The target was a nitrate ABC transporter ATP-binding protein from Pseudomonadota, possibly a single domain of it.

Target sequence: MPADALFPIAETLQILRFADVQSGDILLTEAGRAFAAADIDDRKDLFARHLLAHVPLAAHIRHVLEERPTHKAPWSRFEDELEDHMSEEFADESLRAVITWARYGESFAYDEQLQQFSLGAED

Starting minibinder sequence: MSKKKKTREERIEEVVEVLAFMYRLTELGPDEIDEEELKKLKKEVYKAAKELEKKSDGGKPFKLRAVD

Predicted starting complex, target first:
Amino acid sequence: MPADALFPIAETLQILRFADVQSGDILLTEAGRAFAAADIDDRKDLFARHLLAHVPLAAHIRHVLEERPTHKAPWSRFEDELEDHMSEEFADESLRAVITWARYGESFAYDEQLQQFSLGAED
Amino acid sequence: MSKKKKTREERIEEVVEVLAFMYRLTELGPDEIDEEELKKLKKEVYKAAKELEKKSDGGKPFKLRAVD
Repeated sequence: MPADALFPIAETLQILRFADVQSGDILLTEAGRAFAAADIDDRKDLFARHLLAHVPLAAHIRHVLEERPTHKAPWSRFEDELEDHMSEEFADESLRAVITWARYGESFAYDEQLQQFSLGAED
Repeated sequence: MSKKKKTREERIEEVVEVLAFMYRLTELGPDEIDEEELKKLKKEVYKAAKELEKKSDGGKPFKLRAVD
């Protein structure tokens, strides 16, 4: 892996409140230490809680899905909204990242063929 | 009951594990994360952190820290 790939990862951990970055030093928070020590099931649960608590896009998607009668929304629902504030490329990258994290945390699902988010448990 | 104190090396290993996990998840997707893959990534993360530390000759290193 390229060494400079660590900077975005450290920033993500800081957003999720698993780490603090101070003057280039990275330290785990209490939650980050719990995350490191957790077994697979507990780690997934802790990740999901922090994702929804600290990543506004993830929380927004989940909320919209909860409020819709079908518990489903198309990709364009969020992509169009994001493009009001950022480039299409950055909006796409942001949604893809959140989809990946939400799949791990089981916070919501995304179907590539339907281009559709849902409150479907993947397990 | 008192908690066992971890060694400095064990605490650094936790930072490396969390970094490696997050990298694997973000770059390679949410599929089942193989422990052997994570062990290899932890070695790569540790090497990458040491390389960044060397580049920081102005006294601003990217250092893996253990906080007691």

All structures and binding outcomes described here were computed predictions, and none was measured.

## Variant 1: V45Y

The replacement V45Y made the modelled interaction much weaker. Val45, in the binder's second helix, had rested against the target's Met1 and Leu6. With tyrosine there, the complex could not be modelled reliably, suggesting that the site had no room for a large aromatic ring.

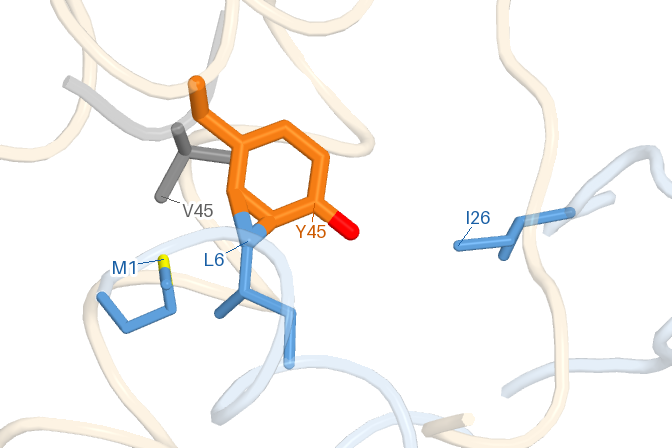
V45Y near target Met1, Leu6 and Ile26, with the old side chain in gray, the new one in orange and target residues in blue. The close-ups each come from a single predicted structure, whose polar contacts are dashed; the text counts only contacts that most of the models share.

## Variant 2: E14A, L52V and F62L

Together, E14A, L52V and F62L left the modelled interaction essentially unchanged. In the binder's first helix, Ala14 only grazed target Ala36, which the glutamate had lain against. In the second helix, Val52 kept target Ala3 but no longer reached Leu6 or Phe7. Leu62, in the C-terminal loop, still covered those two residues and target Ile26, so an aliphatic side chain could apparently stand in for the ring. The set was not retained.

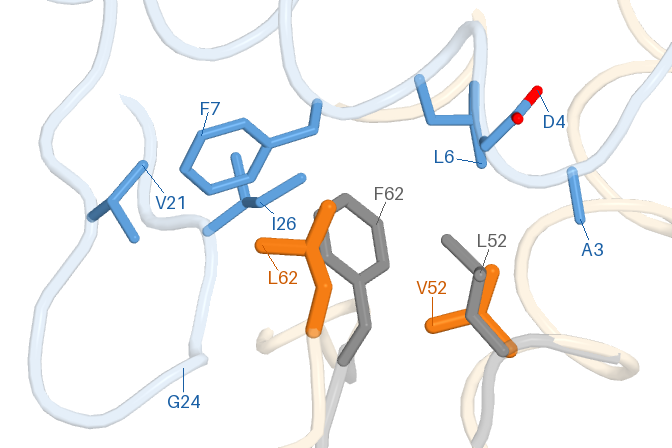
F62L and L52V beside target Ala3, Leu6, Phe7 and Ile26.

## Variant 3: L19Y, M22F and V45T

Combining L19Y, M22F and V45T greatly weakened the modelled interaction, and no dependable binding position emerged. Binder Leu19 had touched target Leu13 and Ile26, while Met22 had occupied a pocket lined by the target's Ile9, Thr12, Leu13, Leu16, Phe47 and Trp101. Rigid rings may have crowded these sites, and threonine made binder position 45 more polar, but the effects could not be separated.

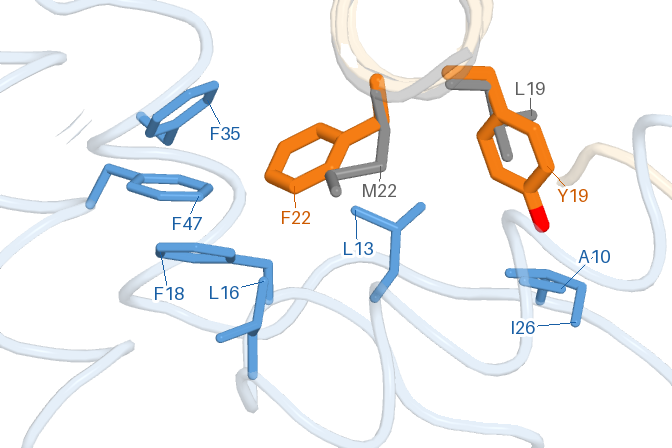
M22F and L19Y among target Leu13, Leu16, Ile26 and Phe47.

## Variant 4: V18Q, E44L and P61S

With V18Q, E44L and P61S, the modelled interaction became far weaker, and the binder's placement was uncertain. Binder Val18 had sat among target Leu13, Leu28, Phe35 and Ala36, a nonpolar environment likely to disfavor glutamine's amide. Leucine also lacked the carboxylate through which binder Glu44 had hydrogen-bonded to the backbone of target Met1. The binder's Pro61 had only skimmed target Gly24.

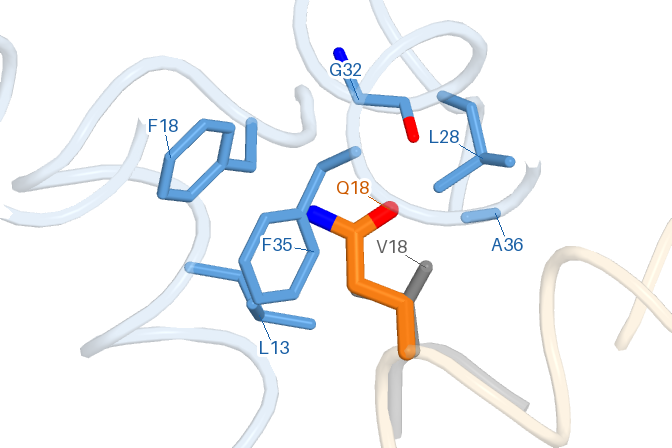
V18Q surrounded by target Leu13, Leu28, Phe35 and Ala36.

## Variant 5: V18I and L25E

The pair V18I and L25E weakened the modelled interaction. Binder Ile18 kept most of the valine's partners but lost target Leu28. Further along the first helix, Leu25 had met target Phe47, Thr100 and Tyr104, whereas glutamate retained only Tyr104. A charge beside this largely aromatic patch was a plausible cost, although the isoleucine may have contributed.

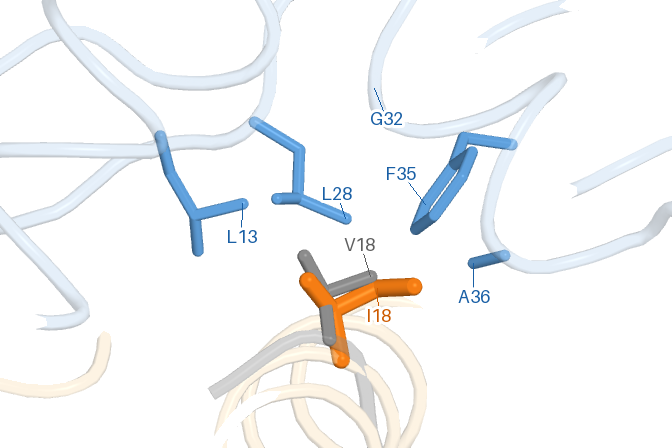
V18I with target Leu13, Leu28, Phe35 and Ala36.

## Variant 6: K6Q and M22G

K6Q with M22G also gave a weaker modelled interaction. Binder position 6, in the N-terminal loop, gained only a fleeting contact with target Arg33. Gly22 left the methionine's pocket empty, scarcely reaching target Ile9, and nearby binder residues lost contact with target Leu13, Phe35 and Arg43. The vacated pocket, perhaps compounded by glycine's poor helix propensity, was the likelier cause.

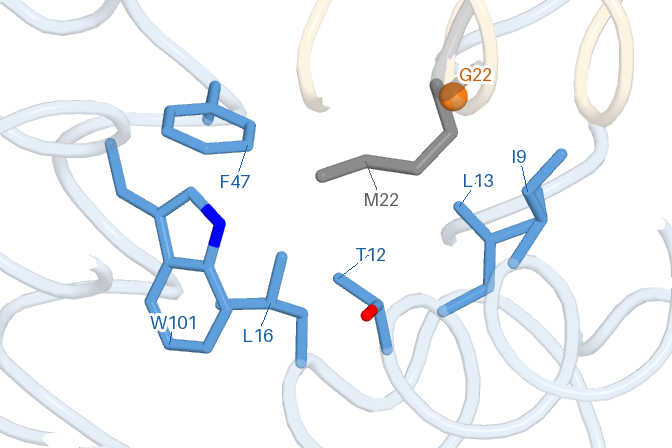
M22G amid target Ile9, Thr12, Leu13, Leu16, Phe47 and Trp101.

## Variant 7: V15I

V15I made the modelled interaction much stronger, and this variant became the working design. Binder Val15 had contacted target Ile26 and Leu28, while isoleucine contacted only Leu28, so the local contacts did not explain the gain. Elsewhere, binder Pro61 settled against target Ser23 and Gly24, and binder Leu64 against Ile26. The added methyl group may have helped seat the C-terminal loop along the target's strand.

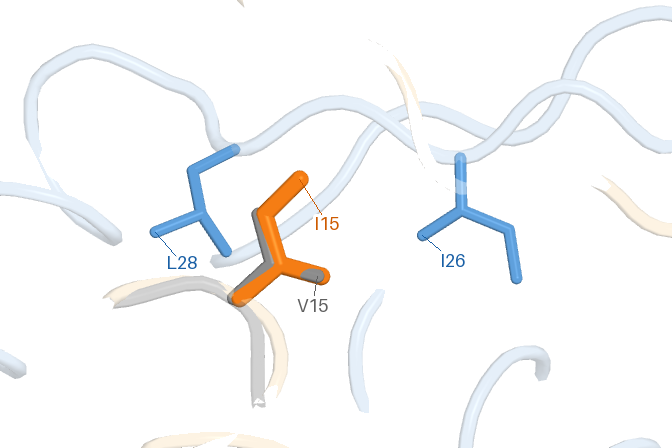
V15I next to target Ile26 and Leu28.

## Variant 8: K60R, R65G and V67N

The modelled interaction grew stronger with K60R, R65G and V67N, all of which entered the working design. Binder Arg60 stayed against target Phe7 and added a salt bridge to Glu11. Gly65 gave up the arginine's salt bridge to target Asp25, but hydrogen-bonded to that residue through its backbone and kept the backbone pairing with Ile26. Binder Asn67 also bonded to Asp25, where valine had merely brushed Leu27. Elsewhere, binder Ile15 reached target Ile26, and binder Thr26 formed a hydrogen bond to Trp101. These polar contacts probably helped, though no replacement was tested alone.

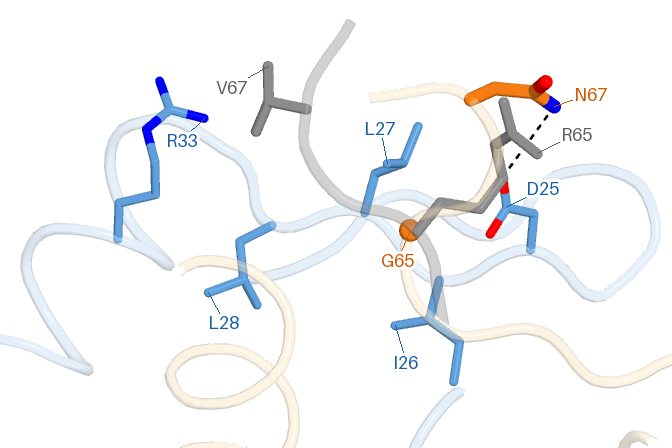
R65G and V67N alongside target Asp25, Ile26 and Leu27.

## Variant 9: D57Y

D57Y made no appreciable difference to the modelled interaction and was not kept. The aspartate, at the end of the binder's second helix, had no persistent partner, and tyrosine only glanced off target Ala3. The ring presumably buried too little surface to matter.

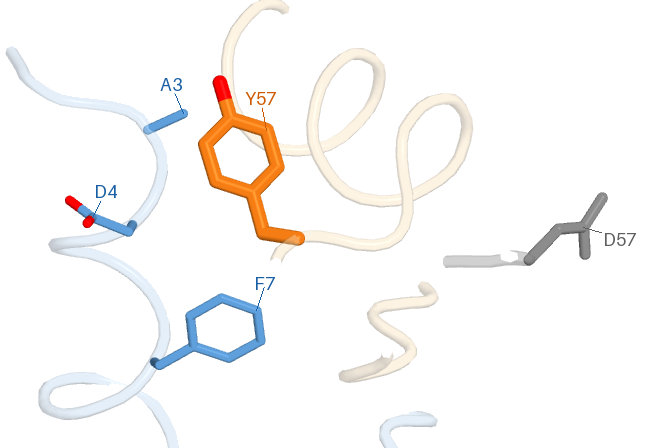
D57Y near target Ala3, Asp4 and Phe7, with the old binder superimposed on the new pose.

## Variant 10: K3W and E14L

After K3W and E14L, the modelled interaction remained about as strong, and the working design stood. Binder Trp3 reached target Leu28 and Arg33, where lysine had made no lasting contact, and Leu14 took over the glutamate's contact with Ala36. Binder Ile15, however, lost target Ile26. Added hydrophobic surface at this edge seemed to offer no net benefit.

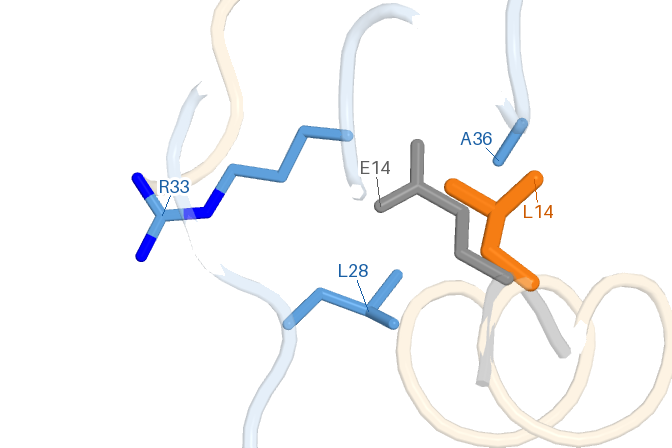
E14L near target Leu28, Arg33 and Ala36.

## Variant 11: E44R

The charge reversal E44R neither strengthened nor weakened the modelled interaction noticeably, and was set aside. Binder Arg44 still lay against target Met1 but lacked the hydrogen bond to its backbone. That bond therefore appeared dispensable, making its loss an unlikely explanation for variant 4.

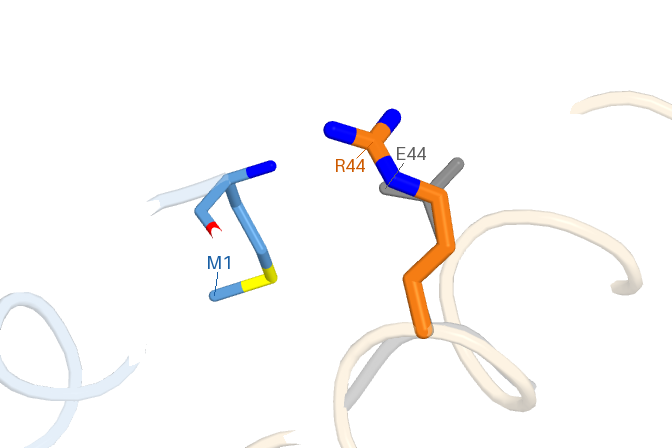
E44R beside target Met1.

## Variant 12: E51A

E51A left the modelled interaction much as it was and was not adopted. The glutamate, in the binder's second helix, had made only marginal contact with target Ala3, and alanine made no consistent contact, as would fit a peripheral position.

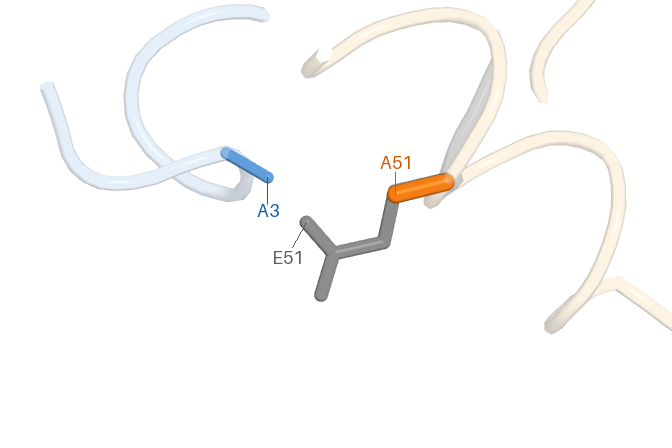
E51A near target Ala3.

## Variant 13: L19W

With L19W, the modelled interaction weakened sharply. Binder Trp19 kept target Ile26, reached Leu6, Ile9 and Ala10, and hydrogen-bonded to the Leu6 backbone, but lost Leu13. Binder Ile15, Tyr23 and Pro61 each lost a contact, and binder Lys6 came close to the like-charged target Arg33. Despite its new partners, the bulky indole seemed to disturb the surrounding fit.

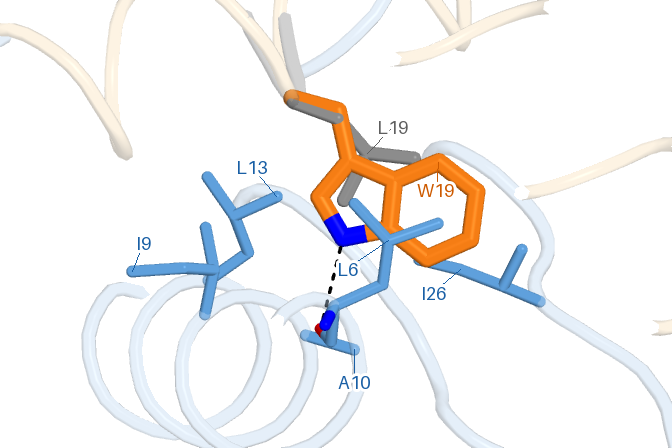
L19W among target Leu6, Ile9, Ala10, Leu13 and Ile26.

## Variant 14: R24Y and P30K

R24Y and P30K strengthened the modelled interaction and were carried into the working design. Binder position 24 had no steady target contact before or after. In the loop between the binder's helices, Pro30 had rested on target Arg103 and Tyr104, whereas lysine only brushed Thr100. The new contacts arose elsewhere: binder Glu17 with target Ala36, Glu27 with Ile9, and Asp31 with Arg103. The benefit was thus probably indirect, perhaps through a rearranged loop.

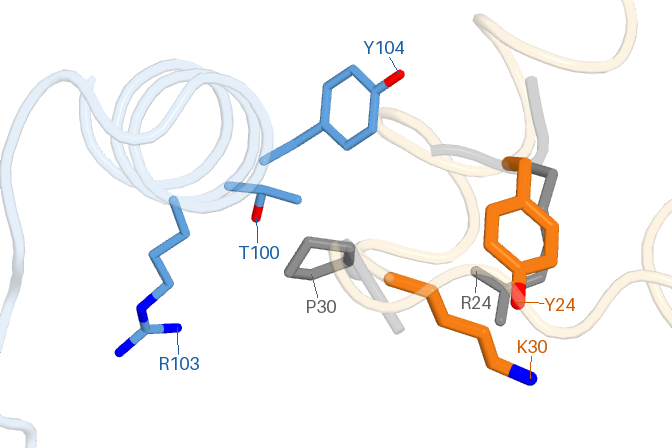
P30K and R24Y, shown with target Thr100, Arg103 and Tyr104.

## Variant 15: V18D, E27D and K63L

Introducing V18D, E27D and K63L produced a far weaker modelled interaction, with no trustworthy model of the complex. Aspartate placed a charge at the nonpolar site of binder Val18, the most plausible cause. However, binder Glu27 had touched target Ile9, and binder Lys63 had lain against Asp25 while pairing with the backbone of Gly24 and Ile26, so either change could have contributed.

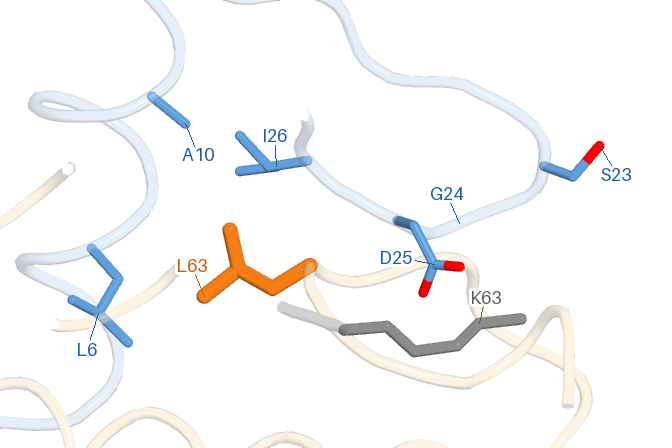
K63L near target Gly24, Asp25 and Ile26.

## Variant 16: L64E and D68A

Under L64E and D68A, the modelled interaction became much weaker. Binder Leu64 had only lightly touched target Asp25 and Ile26, and Asp68 had grazed Leu27. Neither new residue held a contact, but such small losses hardly explained the decline. Binder Ile15 and Leu19 both lost target Ile26, suggesting a wider shift, possibly because Leu64 had supported the loop or because glutamate was repelled by Asp25.

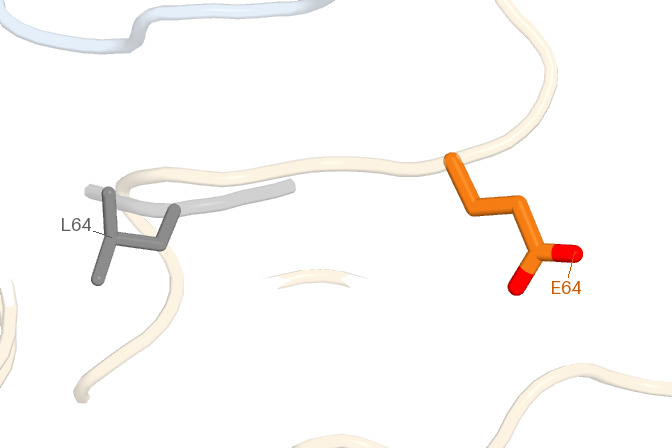
L64E, with the old binder superimposed on the new pose and no target residue close enough to be drawn.

## Variant 17: I15V, G65L and N67D

The combination of I15V, G65L and N67D weakened the modelled interaction greatly. Binder Val15 still contacted target Ile26 and Leu28, although it reversed the favorable replacement of variant 7. Binder Leu65 lost glycine's backbone hydrogen bonds to target Asp25 and Ile26. Binder Asp67 no longer bonded to Asp25, probably because the carboxylates repelled each other. Each change may have played a part.

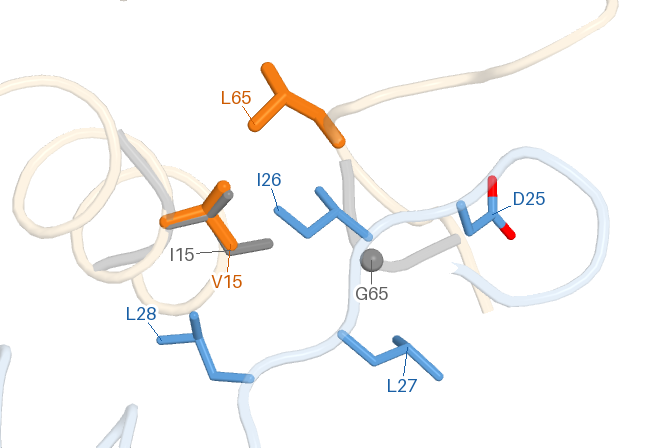
I15V and G65L beside target Asp25, Ile26, Leu27 and Leu28.

## The final design

The best design was variant 14, which carried V15I, R24Y, P30K, K60R, R65G and V67N. Its interface was predicted with confidence, and its modelled interaction was much stronger than that of the starting design.

Final sequence: MSKKKKTREERIEEIVEVLAFMYYLTELGKDEIDEEELKKLKKEVYKAAKELEKKSDGGRPFKLGAND

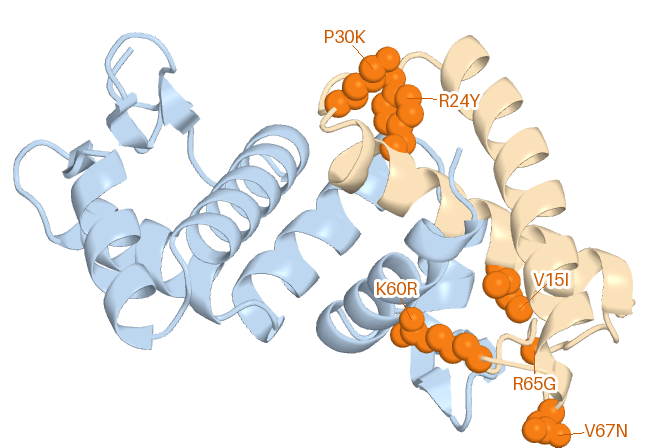
The final complex, with the target in pale blue, the binder in pale orange and side chains that differ from the start as orange spheres.

## What the predictions favored

The predictions favored a closely fitted hydrophobic face on the binder's first helix: isoleucine at 15 against target Ile26 and Leu28, valine at 18 near Phe35, leucine at 19 against Leu13, methionine at 22 in the pocket by Trp101, and leucine at 25 against Phe47 and Tyr104. Binder Phe21 and the salt bridge from Glu17 to target Arg43 persisted but were never varied. Compact Val45 and a hydrophobic residue at binder position 62 covered target Leu6.

Along the target's strand, the predictions favored backbone pairing from binder positions 63 and 65 to Ile26, with Gly65 and Asn67 donating hydrogen bonds to Asp25. Binder positions 14, 44, 51 and 57 tolerated the changes tried.

The clearest things to avoid were large aromatic side chains at binder positions 19 and 45. On the less direct evidence of combined replacements, the predictions also disfavored polar or charged residues at 18 and 25, glycine or phenylalanine at 22, and acidic residues at 64 and 67, near the target's Asp25.